# Mutations at the Interface Between a Nanobody and an Apple Armadillo Repeat Protein

The target is an armadillo repeat-containing domain-containing protein from *Malus domestica*, the apple.

Target sequence: MVKICVNDLQSSSHAMKQSVAAKLKLLAKNRADNRVLIGESGAVPALISLLQCNDPWTQEHAITMLFNLSLHESNKVIITNAEAIKLLMYVLKTGTETSKHRSSTTLVNIERDCLRKIHG

Starting nanobody, with both chains numbered sequentially as shown: QVQLVESGGGLVQAGGSLRLSCAASRRDSFIYAMAWFRQAPGKEREFVAKIGWISGSTTYGDSVKGRFTISRDKGKNTVYLQMDSLKPEDTAVYYCAAGAYDFSRRGGGPTVYWGQGTQVTVSS

Computed backbone of the complex, before any changes:
């Protein structure tokens, strides 16, 4: 299920990407195991690229999915990179109120992981 | 890249107060945290306090808890350390540190940048 959805994100039309993002969001929300599987499947780069989309619906679903993935430690590592942080900052400035909120909480989740690495 | 400039160090009597500042200048970087460390002569560098840049969440070393307060001004890219009830054992060079991501991005992980340090001397 998860791997098929990730492939559809990469090779499909804009409408298909929207539908698949919604399905992945639901799967990630339901189970921690699904969050790990989605993170390990390579979905994160595809979801990050959707943050650049002009369509607010697509952007909101992608950011919500990234927020849900960031709840798991292994996914924080995958999300914690310069491109992702740059695009999260972009959404924080330019998104809908819902997208801004999700971006802010995702950045806080990443921040907590990085703060542990500064000894104290 | 991030460059850090500390200020506010000096000589103060025990029981007194000082406020340290650390201004960050950054280029193509995202600062996720700033912190203070200190090093007394002949001792290892010791964690003093840190602050999460987005959240404002603070953590303190046990020896300074209740006496020192870390804060930040996001608009000025500046972190502060308010030091109250100072003791002779607080005498050290205080270093500002920043954890940041560099958007120029080859090899992409977070980096810790350090200031030059500012001397704090507490006389009895």

Every structure and every outcome below was computed by a structure prediction model, and none has been tested by experiment.

## The three loops beside C114, E111 and A82

The first candidate carried three mutations to the starting design: Y32V in CDR1, G52L in CDR2 and F103E in CDR3. In the starting design, Y32 lay against C114 of the target, G52 only grazed E111 and L115, and F103 covered A82, I85 and K86. Together the mutations were predicted to be damaging. The candidate had no reliable predicted placement, so its new contacts cannot be read. One possible contributor is the charge that F103E brings to the nonpolar A82 and I85, although K86 is close by and the three mutations were never separated. The starting design remained the running best.

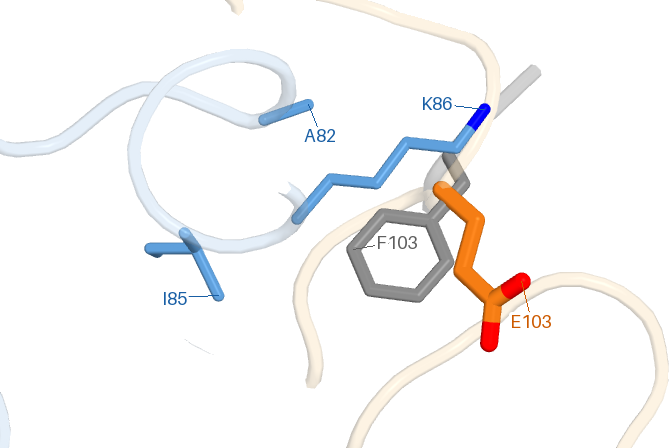
Close-up of F103E laid onto the earlier design's pose, with the old side chain gray, the new one orange and target residues A82, I85 and K86 blue. The close-ups each come from a single predicted structure, whose polar contacts are dashed; the discussion ignores those that don't recur across predictions.

## I54 and S55 in CDR2, facing V108 and E111

The next candidate made one change, I54Y. I54 rested against V108 of the target, and its backbone hydrogen-bonded to E111. The mutation was predicted to be damaging, and the new side chain could not be placed with confidence. Tyrosine is much larger than isoleucine and carries a polar hydroxyl, so it may fit poorly where a compact nonpolar side chain had met V108. The running best did not change.

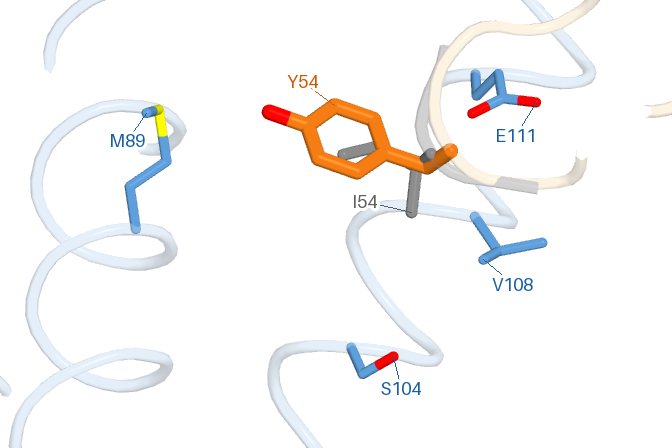
Close-up of I54Y with target residues M89, S104, V108 and E111.

S55D, again a single mutation, came one position along. S55 touched V108 and hydrogen-bonded to E111 through its backbone, with a further hydrogen bond to the same residue. Replacing it was predicted to be damaging, again without a dependable pose. Here the likely reason is charge: aspartate and the target's E111 are both negative and should repel each other, whereas serine is neutral. The starting design was kept.

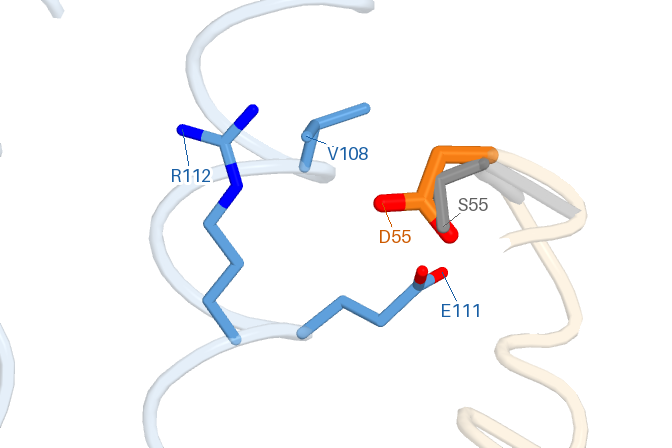
Close-up of S55D laid onto the earlier design's pose, with target residues V108, E111 and R112.

## CDR1 and its neighbors across I85, M89 and C114

Another candidate combined F30N, G52F and D102L. F30 sat against I85 and M89 of the target, G52 made only slight contact with E111 and L115, and D102 had no steady contact at all. The set was predicted to be strongly damaging, and the model gave no trustworthy view of the altered interface. Asparagine is polar and would be a weaker partner for I85 and M89, but this candidate cannot show how much F30N contributed. None of the three mutations was carried forward.

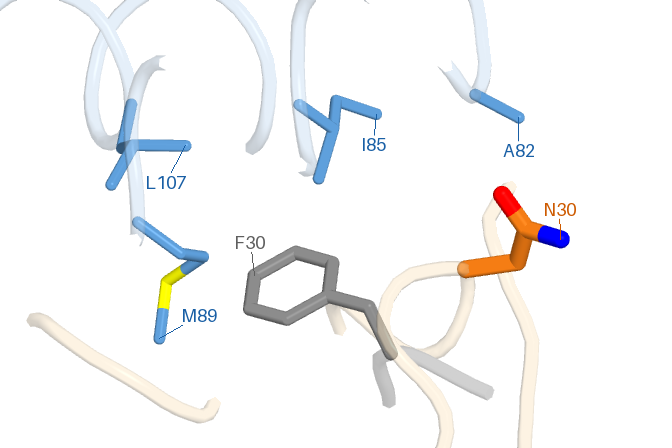
Close-up of F30N laid onto the earlier design's pose, with target residues A82, I85, M89 and L107.

Y32D, K50L and F103M were then tried together. Y32 met C114, and F103 covered A82, I85 and K86. K50 touched L115, and its side chain hydrogen-bonded to the backbone of L115 and I118. The combination was predicted to be damaging, with no clear replacement contacts. Leucine cannot form the hydrogen bonds that the K50 side chain had made, which may be part of the cost, but the other two mutations could share the blame. The running best was still the starting design.

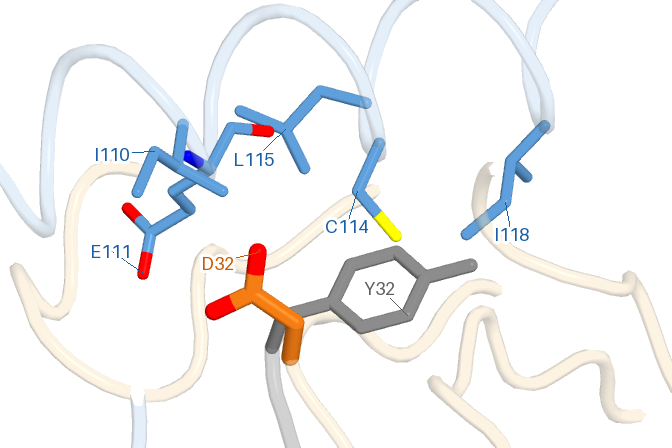
Close-up of Y32D with target residues I110, E111, C114, L115 and I118.

## Position 52 in CDR2, and CDR3 nearby

G52F was next examined alone. G52 has no side chain beyond a hydrogen, and it merely skimmed E111 and L115 of the target. By itself, the mutation was predicted to be strongly damaging, and the predicted complex was too uncertain to supply new contacts. The simplest inference is size: a bulky ring may not fit where glycine had passed close to the target. The starting design stayed in place.

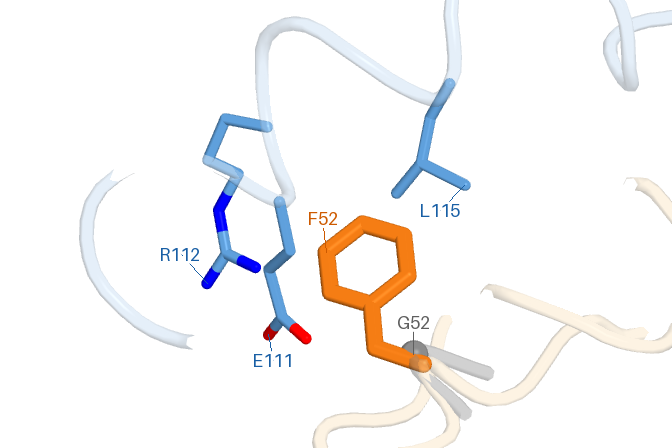
Close-up of G52F with target residues E111, R112 and L115.

A further candidate joined G52M to two CDR3 mutations, Y101N and D102L. G52 had its slight contact with E111 and L115, Y101 lay against T80, I85 and C114, and D102 touched nothing steadily. The prediction was again strongly damaging, without a settled pose. Methionine also adds bulk at position 52, which may have contributed, but the loss of the Y101 ring could matter too, and the candidate does not distinguish them. All three mutations were dropped.

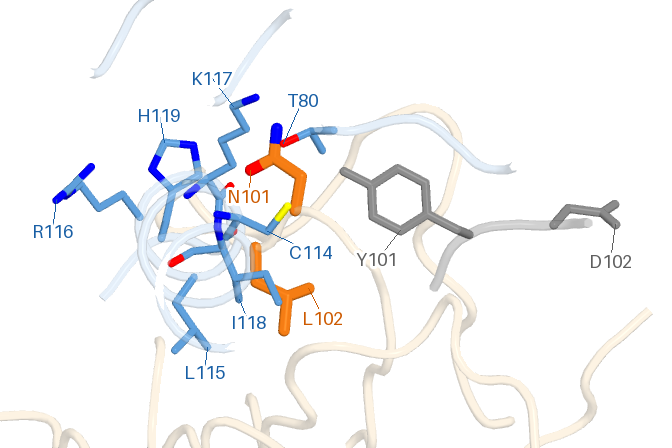
Close-up of Y101N and D102L laid onto the earlier design's pose, with target residues T80, C114, L115, R116, K117, I118 and H119.

G52R returned to position 52 as a single mutation, with the same glycine beside E111 and L115. It too was predicted to be strongly damaging, and no confident contacts emerged. Arginine's positive charge might have been expected to suit the negative E111, so its bulk probably outweighed any such attraction. The running best was unchanged.

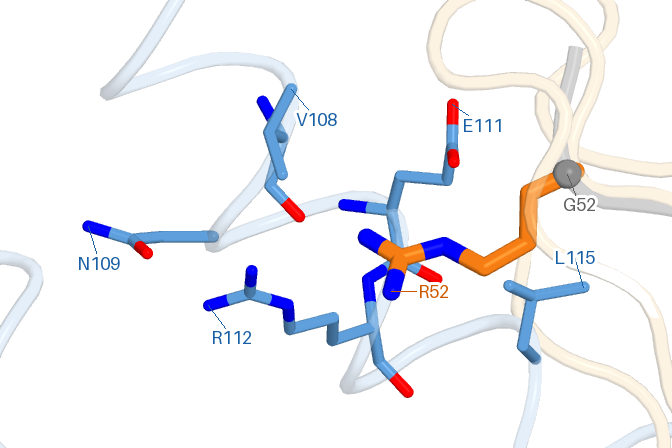
Close-up of G52R laid onto the earlier design's pose, with target residues V108, N109, E111, R112 and L115.

## Position 32 in CDR1, and the middle of CDR3

The following candidate combined Y32K, Y101L and R105I. Y32 touched C114, Y101 reached T80, I85 and C114, and R105 had no steady target contact. As a group, the mutations were predicted to be strongly damaging, and the interface could not be resolved. Lysine replaces an aromatic ring with a flexible, charged chain, which may suit the surroundings of C114 poorly, but the effect cannot be assigned to it alone. The starting design was retained.

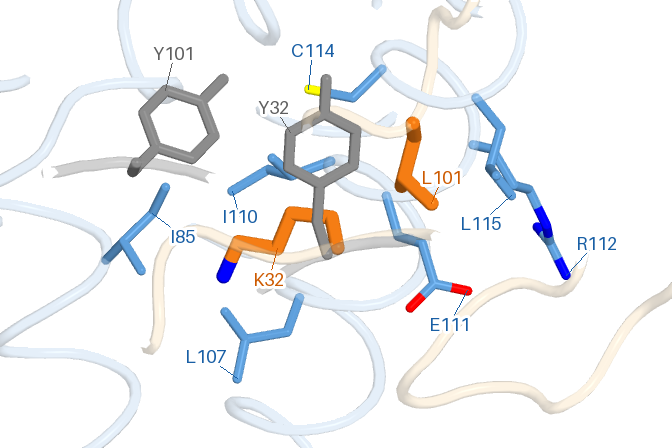
Close-up of Y32K and Y101L laid onto the earlier design's pose, with target residues I85, L107, I110, E111, R112, C114 and L115.

Y32F, a single mutation, removed only the hydroxyl from the tyrosine that had rested against C114. It was predicted to be strongly advantageous. F32 was now modelled against I85, L107, I110, E111 and C114, and the K50 side chain gained a hydrogen bond to the backbone of H119. A plausible reason is that phenylalanine keeps the ring but has no polar hydroxyl to bury among nonpolar residues such as I85, L107 and I110. Y32F was carried forward, and the design containing it became the running best.

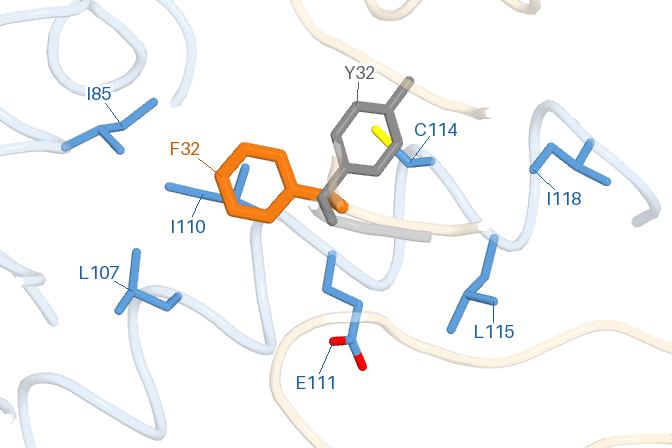
Close-up of Y32F with target residues I85, L107, I110, E111, C114, L115 and I118.

To that design, the next candidate added G99D, Y101L and F103Y, all in CDR3. G99 brushed C114 and I118. Y101 lay against T80, I110 and C114 and hydrogen-bonded to D113, while F103 covered T80, N81, A82 and I85. The trio was predicted to be advantageous. D99 now met C114 and formed a salt bridge with K117, L101 lay against N81, A82 and I85, and Y103 against A82 and K86.

Other contacts shifted as well. A97 gained I118, and P110 gained T80 and a backbone hydrogen bond to K117, though its earlier packing against K117 was lost. F32 no longer reached L107, nor V112 I118. The opposite charges of D99 and K117 offer one likely source of the gain, but no candidate isolated it from the other two mutations. All three were carried forward.

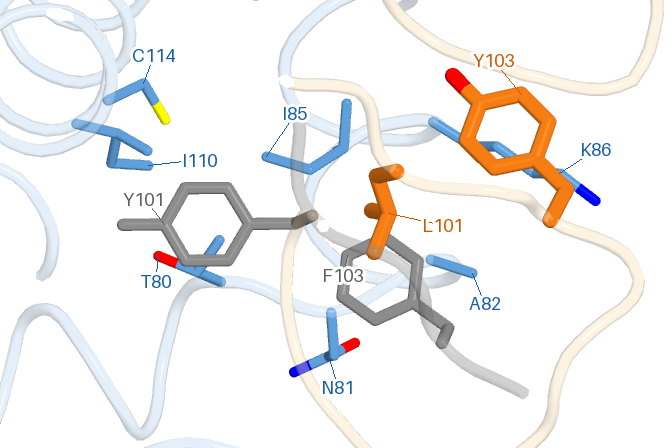
Close-up of Y101L and F103Y with target residues T80, N81, A82, I85, K86, I110 and C114.

## The end of CDR3 beside K117, with W53 and F30

V112I was tested alone on the new running best, where V112 lay against the target's K117. The mutation was predicted to be tolerated, leaving the design's rank about the same. I112 kept the contact with K117, as might be expected when one nonpolar branched side chain replaces another only slightly smaller. It was not carried forward.

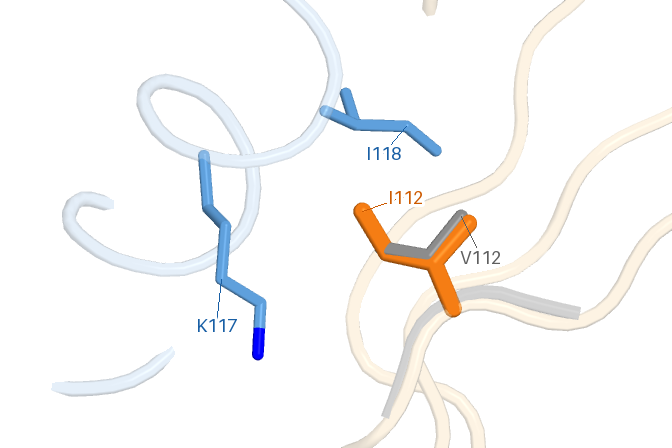
Close-up of V112I with target residues K117 and I118.

The same V112I then appeared with W53Y in CDR2 and T111E in CDR3. W53 hydrogen-bonded to E111 through its backbone, T111 was only marginally in contact with K117, and V112 lay against K117. This set was also predicted to be tolerated, with little change either way. All of those contacts persisted, including the backbone bond at position 53, which does not depend directly on the side chain. E111 of the binder gained no salt bridge with the target's K117 despite their opposite charges. The running best stood.

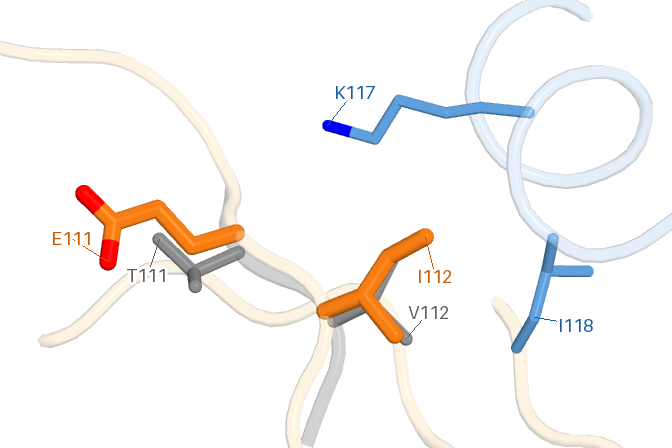
Close-up of V112I and T111E with target residues K117 and I118.

F30A, W53Y and T111E formed another combination. F30 rested against I85 and M89, W53 made its backbone hydrogen bond to the target's E111, and T111 had its marginal contact with K117. Once more the prediction was tolerated, at about the same rank. A30 retained only faint contact with I85 and M89, while F32 regained L107. That added contact may have offset the smaller side chain at position 30, though the contacts do not prove it. No mutation was adopted.

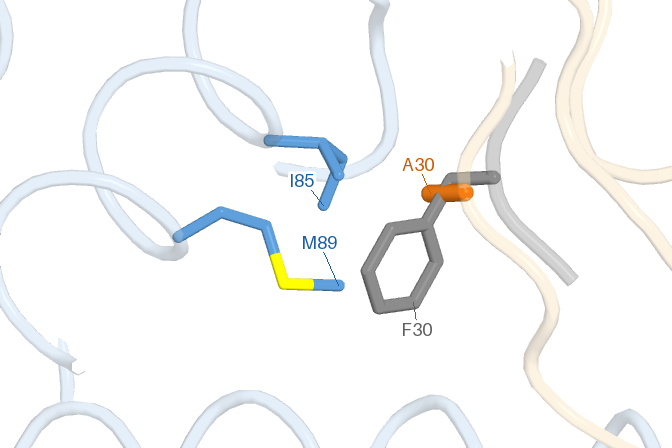
Close-up of F30A with target residues I85 and M89.

## Position 32 again, with G52 and D99

F32L changed one residue of the running best, in which F32 touched I85, I110, E111 and C114. It was predicted to be strongly damaging. L32 kept only C114, and two contacts elsewhere disappeared: I54 with V108 and P110 with C114. Leucine is nonpolar but lacks the aromatic ring, so greasiness alone seems insufficient here. F32 was kept.

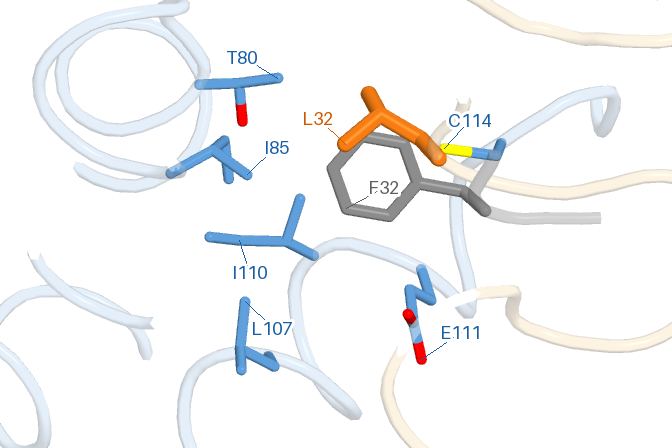
Close-up of F32L with target residues T80, I85, L107, I110, E111 and C114.

F32I, G52T and D99I were tried together. F32 had the same four contacts, G52 skimmed E111 and L115, and D99 touched C114 and held its salt bridge with K117. The combination was predicted to be strongly damaging, with no reliable pose. Isoleucine cannot form that salt bridge, but F32I and G52T may have contributed as much or more. The running best therefore remained unchanged.

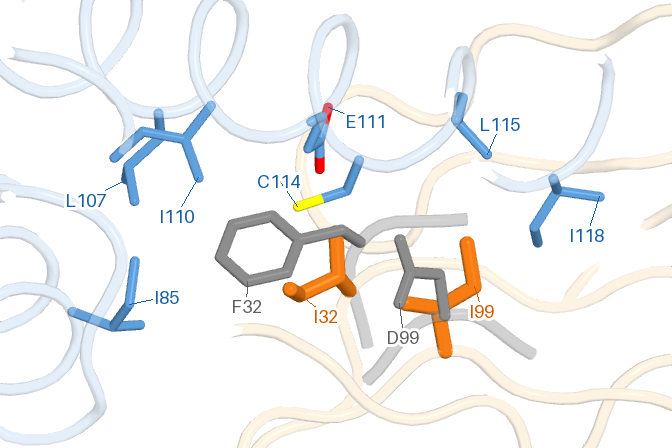
Close-up of F32I and D99I with target residues I85, L107, I110, E111, C114, L115 and I118.

The overall best design carries Y32F, G99D, Y101L and F103Y, and is predicted to be far better than the starting nanobody.

Final design: QVQLVESGGGLVQAGGSLRLSCAASRRDSFIFAMAWFRQAPGKEREFVAKIGWISGSTTYGDSVKGRFTISRDKGKNTVYLQMDSLKPEDTAVYYCAADALDYSRRGGGPTVYWGQGTQVTVSS

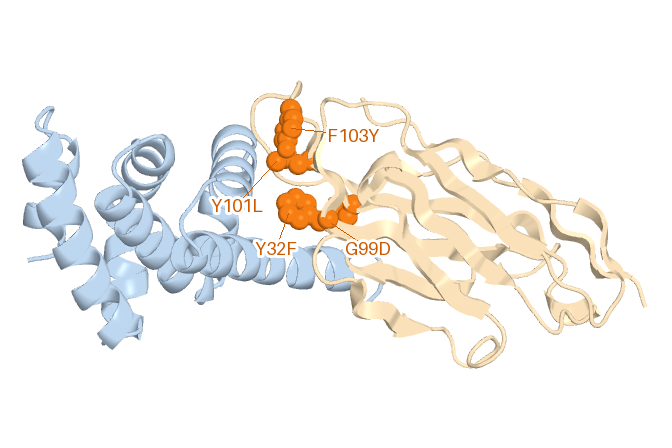
The whole final complex, with the target pale blue, the binder pale orange and the side chains that differ from the start shown as orange spheres.

## What this target wants from a binder

The predictions most clearly favor phenylalanine at position 32, set among I85, I110, E111 and C114 of the target. Tyrosine there ranked far lower, as did leucine, each in a single-mutation comparison. Valine, aspartate, lysine and isoleucine appeared only in losing combinations, so their own effects are less certain.

In CDR2, they favor leaving G52 small: phenylalanine and arginine were each strongly damaging alone. I54 is best kept compact and nonpolar rather than changed to tyrosine, and S55 is best kept neutral beside the target's E111 rather than made acidic. K50 supplies side-chain hydrogen bonds to the target's backbone, but its replacement was tried only in company.

In CDR3, aspartate at 99, leucine at 101 and tyrosine at 103 are favored as a set. The salt bridge from D99 to K117 is the most readily explained part, yet its separate value is unknown. L101 also appeared in a losing combination, so its benefit may depend on its partners.

Other positions look more forgiving. V112I was tolerated alone, while F30A, W53Y and T111E were tolerated only in combinations. The predictions therefore favor spending effort on an aromatic, hydroxyl-free side chain at 32 and a slim residue at 52, and avoiding added bulk or like charge where CDR2 meets E111.